Designing a nanobody against a molybdopterin synthase subunit

The target is the sulfur carrier subunit of a bacterial molybdopterin synthase. The site considered here spans largely hydrophobic strands and neighbouring loops that carry acidic side chains. All structures and binding effects below are computed, and none has been measured.

Target sequence: MMSKIRTTIKFFASMKDAIGERERTVLLPEGSNVDYILKDLKNQYPKLAKMIDCSFIALNEEYALKHTLLKEGDSLAIIPPVSGG

Starting nanobody: QVQLVESGGGLVQAGGSLRLSCAVSGRTLGIIYLGWFRQAPGKEREFVAGIRSSSGSTYVADSAKGRFTISRDNAKNSVYLQMDSLKPEDTALYYCAALQLERDSDDDEDDARVYWGQGTQVTVSS

Backbone model:
Amino acid sequence: MMSKIRTTIKFFASMKDAIGERERTVLLPEGSNVDYILKDLKNQYPKLAKMIDCSFIALNEEYALKHTLLKEGDSLAIIPPVSGG
Amino acid sequence: QVQLVESGGGLVQAGGSLRLSCAVSGRTLGIIYLGWFRQAPGKEREFVAGIRSSSGSTYVADSAKGRFTISRDNAKNSVYLQMDSLKPEDTALYYCAALQLERDSDDDEDDARVYWGQGTQVTVSS
């Protein structure tokens, strides 16, 4: 039996507008990392893939590496760029 | 509006050093994180180093640990990346980034924005 962890994903600015949600709680397999969420979001929203790739990713208000493991109760923020340039 | 202007890039031989500067100006209230990212041609942008505004805590990517140091001068509103023991694989366009969090004292929704500079080129020859 695979253990699950609960993570909150927070969407900001144009990311929030495009997805239509301010935040979403997801259940993930234990051992999931930040990259797991980013890939899952790009699969769900292919048109946002570039925006996601250019976004600042914060875990519990600190910059997150893609390989950073998630734990129960973590909060992941996806903050898109202000300008297209 | 937050403006970020990078400088200090150039051509340097492997093993050499460079110091990058990022001048931060404009509406800087609410900046909680400042950092350096880099992008080599044909590769994704990657994190290099960052500093949290409130605590001054620093974070450095594994590829740069022991070689690069991030620091800040609040009086000059500047962030620096000291790069030592440079390698050809450090060749990239280096960007300064600022994360600004805007919080309202009412029950309104929080918002956040990331700002990027135009970048400064670092080229390390073998």
């Amino acid at each position: 039996m695979m253990s699950k962890i609960r993570t909150t994903i927070k969407f900001f600015a144009s990311m929030k507008d495009a997805i239509g949600e301010r935040e979403r709680t997801v259940l993930l397999p234990e051992g999931s990392n930040v990259d797991y969420i980013l890939k899952d979001l790009k699969n769900q929203y292919p048109k946002l893939a570039k925006m996601i790739d250019c976004s600042f990713i914060a875990l519990n208000e600190e910059y997150a590496l893609k390989h950073t493991l998630l734990k129960e109760g973590d909060s992941l923020a996806i903050i898109p760029p202000v300008s297209g340039g | 509006q937050v403006q970020l202007v990078e400088s200090g890039g150039g051509l340097v031989q492997a093993g050499g050093s460079l110091r990058l500067s990022c001048a931060v100006s404009g509406r800087t209230l609410g900046i909680i994180y400042l950092g350096w990212f880099r992008q080599a041609p044909g590769k994704e942008r990657e994190f290099v180093a960052g500093i949290r505004s409130s605590s001054g805590s620093t974070y450095v990517a594994d590829s740069a640990k022991g070689r690069f140091t991030i620091s800040r001068d609040n009086a000059k509103n500047s962030v620096y990346l000291q790069m030592d023991s440079l390698k050809p694989e450090d060749t990239a366009l280096y960007y300064c980034a600022a994360l600004q969090l805007e919080r309202d004292s009412d029950d309104d929704e929080d918002d956040a924005r990331v700002y990027w500079g135009q970048g400064t080129q670092v080229t390390v020859s073998s």

Numbering runs sequentially along each chain, without an antibody scheme. Every mutation is in the binder, whose variable loops are CDR1, CDR2 and CDR3. Each candidate is built on, and compared with, the best design so far. At first that is the starting nanobody, which cannot be placed reliably on the target.

What does V114->I do in CDR3, where the valine has no known target partner?

Result: Predicted stability is about the same, and the slightly larger side chain leaves the binding position uncertain. V114 stays.

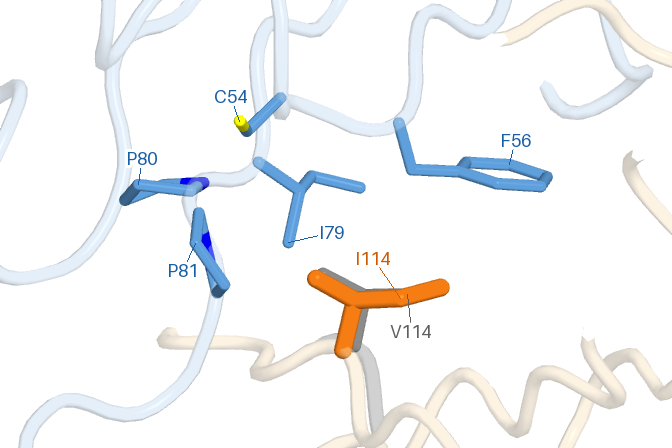
Binder V114->I is shown with the old side chain gray, the new one orange, and target residues including F56 and I79 blue. Here and below, any dashes link polar atoms that lie close in one sampled model; the description keeps to bonds found in a majority of the models.

In CDR1, the contacts of I32 are equally unknown. Does trimming it with I32->V matter?

Result: The mutation is predicted to be roughly neutral and is not kept. No dependable placement emerges.

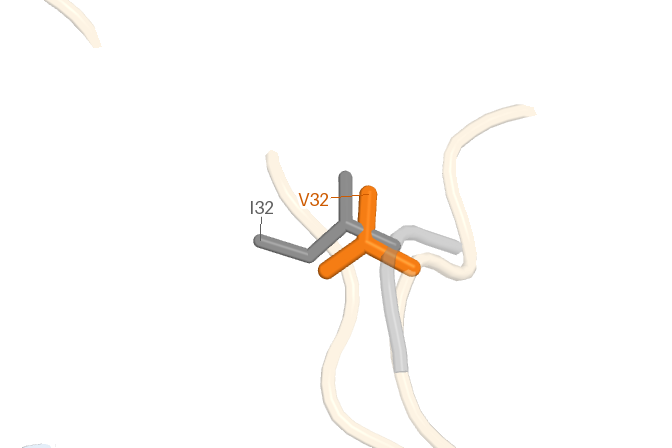
Binder I32->V is shown with no target residue near enough to draw.

What about reversing a CDR3 charge with E109->K, while the glutamate has no established partner?

Result: Little change in stability is predicted, and the binder's orientation remains unresolved. E109 stays.

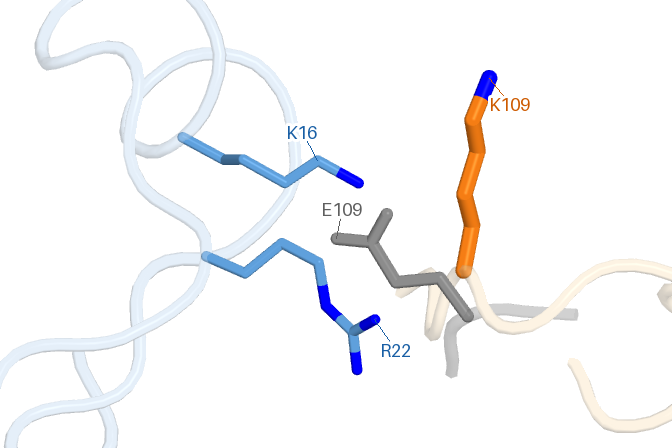
Binder E109->K is shown with target K16 and R22.

How do D111->E and Y115->R fare together, at CDR3 positions whose contacts are undefined?

Result: The pair is predicted to destabilize the complex and is dropped. Without a trustworthy structure, contacts cannot explain why.

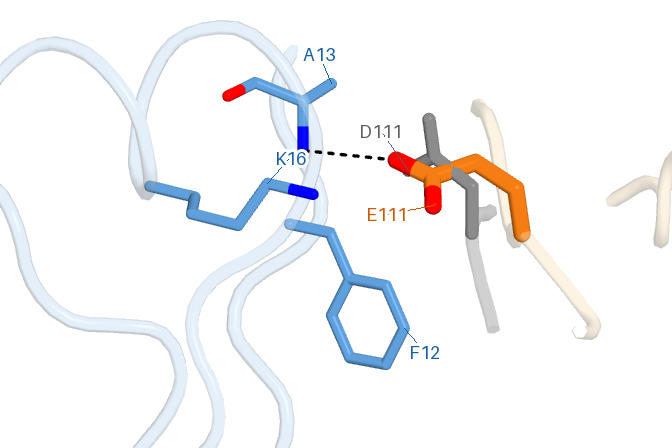
Binder D111->E is shown with target F12, A13 and K16.

Y59 in CDR2 has no assigned partner either. What follows when Y59->F removes its hydroxyl?

Result: The complex is predicted to be about as stable as before, with its arrangement still uncertain. Y59 stays.

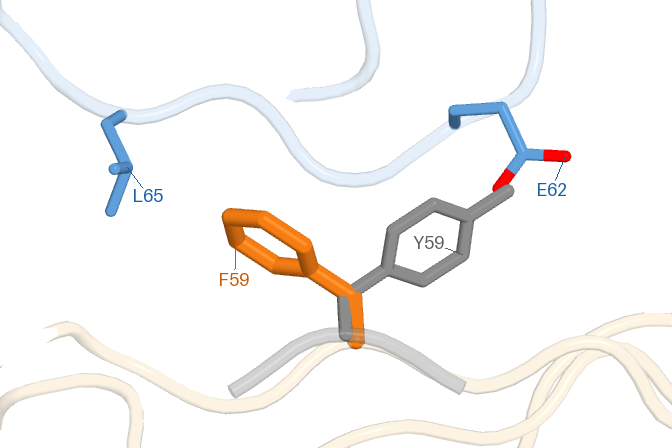
Binder Y59->F is shown with target E62 and L65.

And if Y59->R replaces that same tyrosine with a long, positively charged side chain?

Result: This is predicted to stabilize the complex, and the candidate becomes the best design so far. The binder now has a well-defined position, with R59 lying against target E62 and hydrogen bonding to the backbone of target Y63. Arginine probably suits this acidic loop because it combines positive charge with hydrogen bond donors, which neither tyrosine nor phenylalanine does.

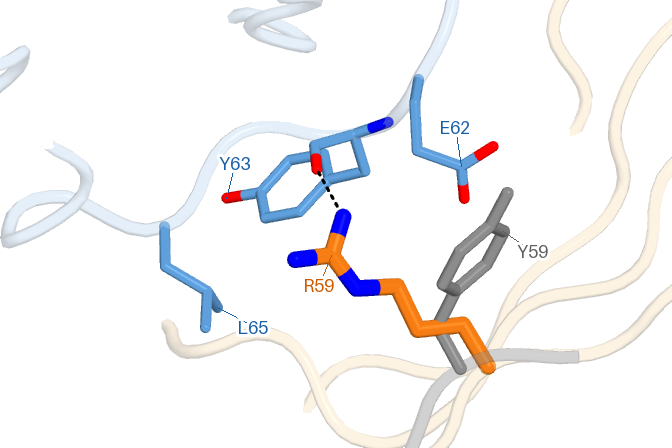
Binder Y59->R is shown with target E62, Y63 and L65.

Binder E109 now forms salt bridges with target K16 and R22 and rests against the latter. What happens when E109->Q removes its charge?

Result: Predicted stability hardly moves, so E109 stays. Q109 still lies against target R22 and hydrogen bonds to it, which may make up for the lost salt bridges.

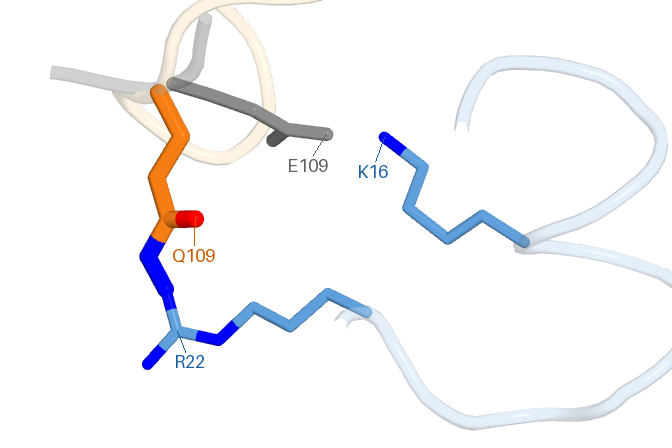
Binder E109->Q is shown with target K16 and R22.

In CDR1, Y33 nestles against target F56, E62 and Y63. What does Y33->R do?

Result: The mutation is predicted to destabilize the complex and is discarded. R33 keeps contact with target F56 and hydrogen bonds to the backbone of target E61, but no longer packs against E62 or Y63. An aromatic ring seems to fit this surface better than a flexible charged chain.

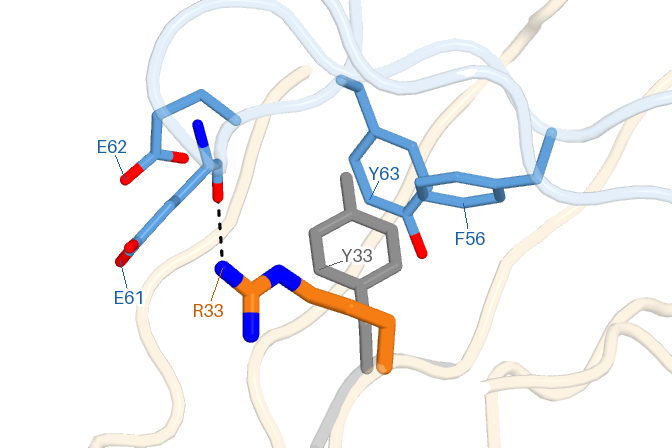
Binder Y33->R is shown with target F56, E61, E62 and Y63.

Suppose Y33->K replaces that same ring, while Y115->K replaces a CDR3 tyrosine that touches target V82. How does the complex respond?

Result: Destabilization is predicted, and both tyrosines stay. The binder can no longer be placed reliably. Lost aromatic packing is a plausible cause, consistent with Y33->R, though either mutation could be responsible.

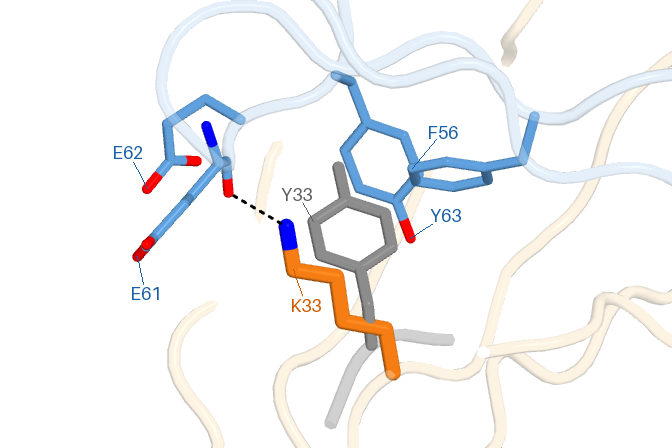
Binder Y33->K is shown with target F56, E61, E62 and Y63.

In CDR3, L101 has no persistent target contact, while E109 pairs with target K16 and R22. What comes of combining L101->I with E109->Q?

Result: Together they are predicted to stabilize the complex, and both are carried forward. I101 has no steady partner, and Q109 only grazes target K16 and R22.

Elsewhere, binder I32 now meets target E61, binder R52 hydrogen bonds to the backbone of target N60, and binder R59 forms a salt bridge with target E62. Binder E44, F47 and L99 lose their contacts with target K66, L65 and F56, respectively. The benefit may come from the interface settling toward the acidic loop. E109->Q alone is about neutral, but L101->I is never tried alone, so the credit belongs to the pair.

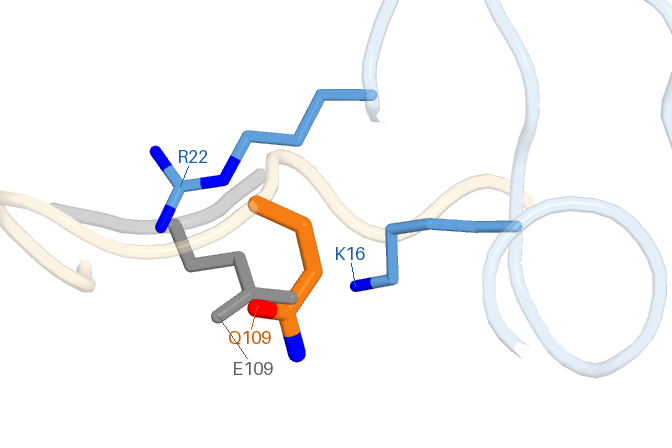
Binder E109->Q is shown with target K16 and R22.

D110 in CDR3 just brushes target F12. What is the effect of lengthening it with D110->E?

Result: The longer acid is predicted to stabilize the complex and joins the best design so far. E110 forms a salt bridge with target K10. Since the charge is unchanged, the likely explanation is reach: an extra methylene lets the carboxylate meet the lysine.

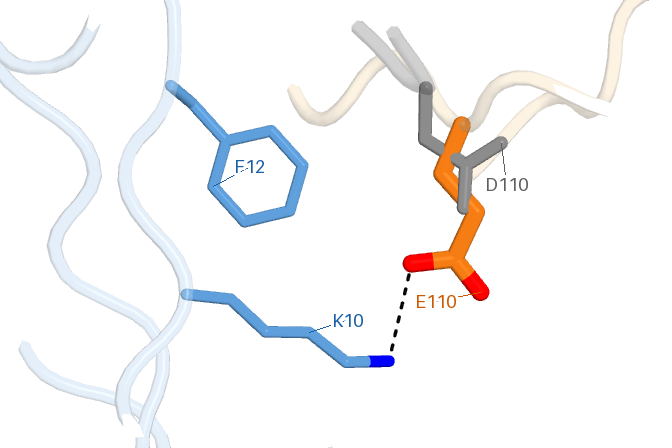
Binder D110->E is shown with target K10 and F12.

Next along CDR3, D111 lightly touches target F12, and A112 sits against target F12 and I79. How do the bulkier D111->W and A112->L fare?

Result: This candidate is predicted to destabilize the complex and is set aside. W111 lies against target K16, and L112 retains the alanine's partners, so the contacts alone do not explain the loss. Crowding at position 112 is one possibility, but the tryptophan may also contribute.

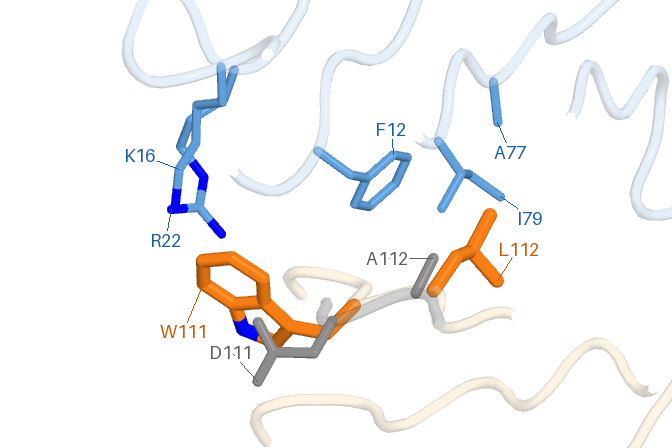
Binder A112->L and D111->W are shown with target residues including F12, K16 and I79.

Binder I32 contacts target E61, and binder R59 makes its salt bridge with target E62. What happens with I32->A and R59->Y together?

Result: They are predicted to destabilize the complex severely, and neither is kept. The defined binding position disappears. Losing the arginine probably matters, given its earlier effect alone, although the shorter alanine may also give up useful packing.

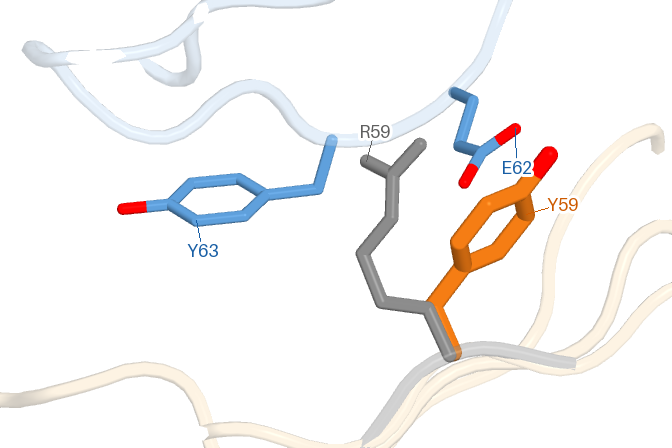
Binder R59->Y, overlaid on the earlier design's pose, is shown with target E62 and Y63.

With binder I32 still against target E61 and binder D111 grazing target F12, what do I32->V and D111->Q do?

Result: The combination is predicted to stabilize the complex, making it the best design so far. V32 and Q111 keep the same contacts as their predecessors, so no new interaction accounts for the gain. Removing a charge beside a hydrophobic ring might help, but the two effects cannot be separated.

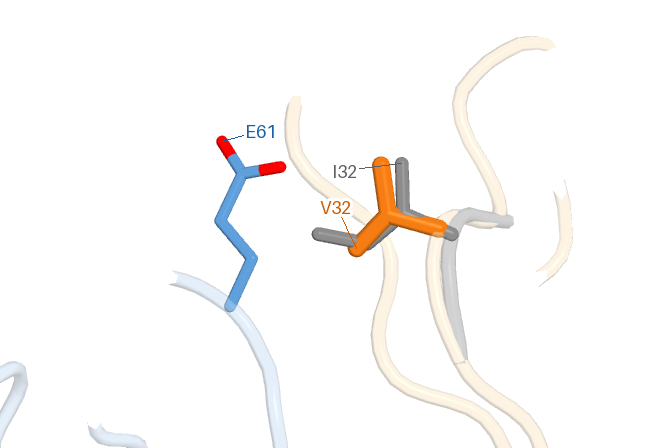
Binder I32->V is shown with target E61.

D108 in CDR3 has no lasting contact with the target. Does extending it with D108->E make a difference?

Result: Stability is predicted to remain much the same, and D108 stays. E108 only skims target R22, suggesting that added reach counts for little unless it produces a firm interaction.

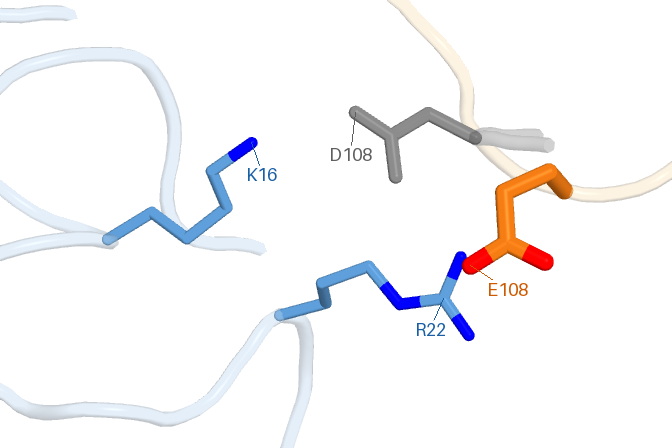
Binder D108->E is shown with target K16 and R22.

Binder Q111 makes glancing contact with target F12. What if Q111->F puts an aromatic ring there?

Result: The predicted effect is neutral, so Q111 remains. F111 also makes only marginal contact with target F12, so the rings apparently do not pack closely.

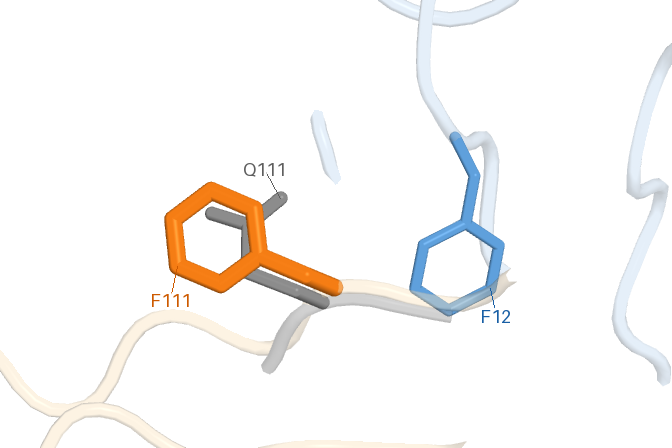
Binder Q111->F is shown with target F12.

In CDR3, L99 now rests on target E61, and A112 on target F12 and I79. How do the beta-branched replacements L99->V and A112->I fare?

Result: A large destabilization is predicted, and both are rejected. The binder loses its reliable placement. Valine may be too short at position 99, or isoleucine too bulky at 112, and this candidate cannot distinguish the two.

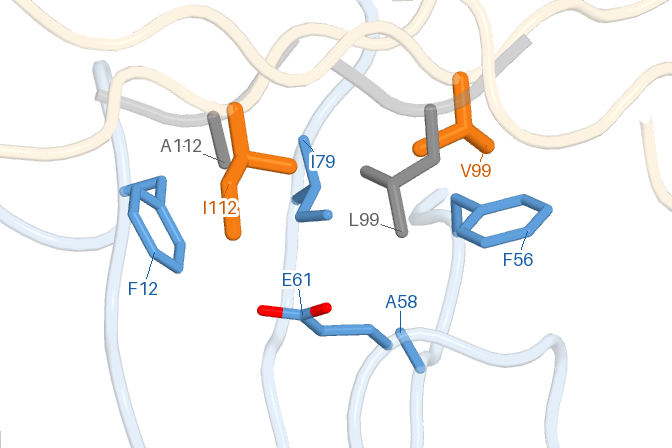
Binder A112->I and L99->V are shown with target F12, F56, A58, E61 and I79.

The best design overall carries I32->V, Y59->R, L101->I, E109->Q, D110->E and D111->Q. It is predicted to form a far more stable complex than the starting nanobody, with a confidently modelled interface.

Final sequence: QVQLVESGGGLVQAGGSLRLSCAVSGRTLGIVYLGWFRQAPGKEREFVAGIRSSSGSTRVADSAKGRFTISRDNAKNSVYLQMDSLKPEDTALYYCAALQIERDSDDDQEQARVYWGQGTQVTVSS

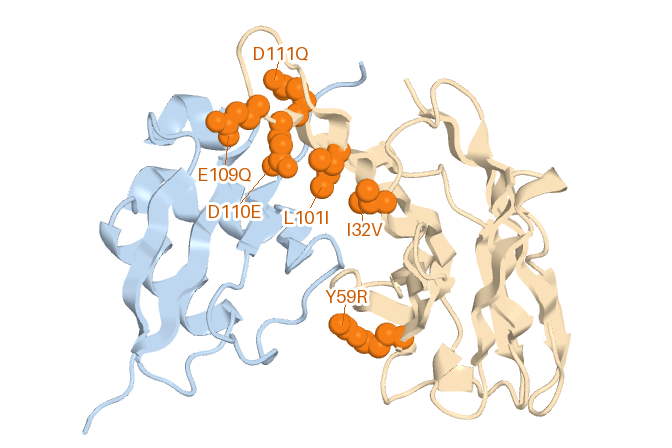
The final complex is shown with the target pale blue, the binder pale orange, and side chains that differ from the start as orange spheres.

What, then, does this target want from a binder? The predictions favor matching charges around a closely fitted hydrophobic patch. At the acidic loop, they favor arginine at binder position 59, which joins binder R52 in forming salt bridges with target E62. The aliphatic binder residues V32, L99 and I101 all pack against target E61 in the final model. On the strands, glutamate at binder position 110 reaches target K10 where aspartate does not.

The hydrophobic patch is covered by aromatic and small aliphatic side chains. Binder Y33 and framework F37 meet target F56 and Y63, and framework F47 also touches that tyrosine. Binder A112 fits against target F12 and I79, and binder V114 against target F56 and I79. Several of these roles rest on modelled contacts alone.

The predictions argue against giving up binder R59 or exchanging Y33 for a positively charged residue. They also suggest keeping position 112 small and leucine at 99, although that evidence comes only from paired mutations. Enlarging side chains that merely skirt the target, as with D108->E and Q111->F, brings no predicted gain.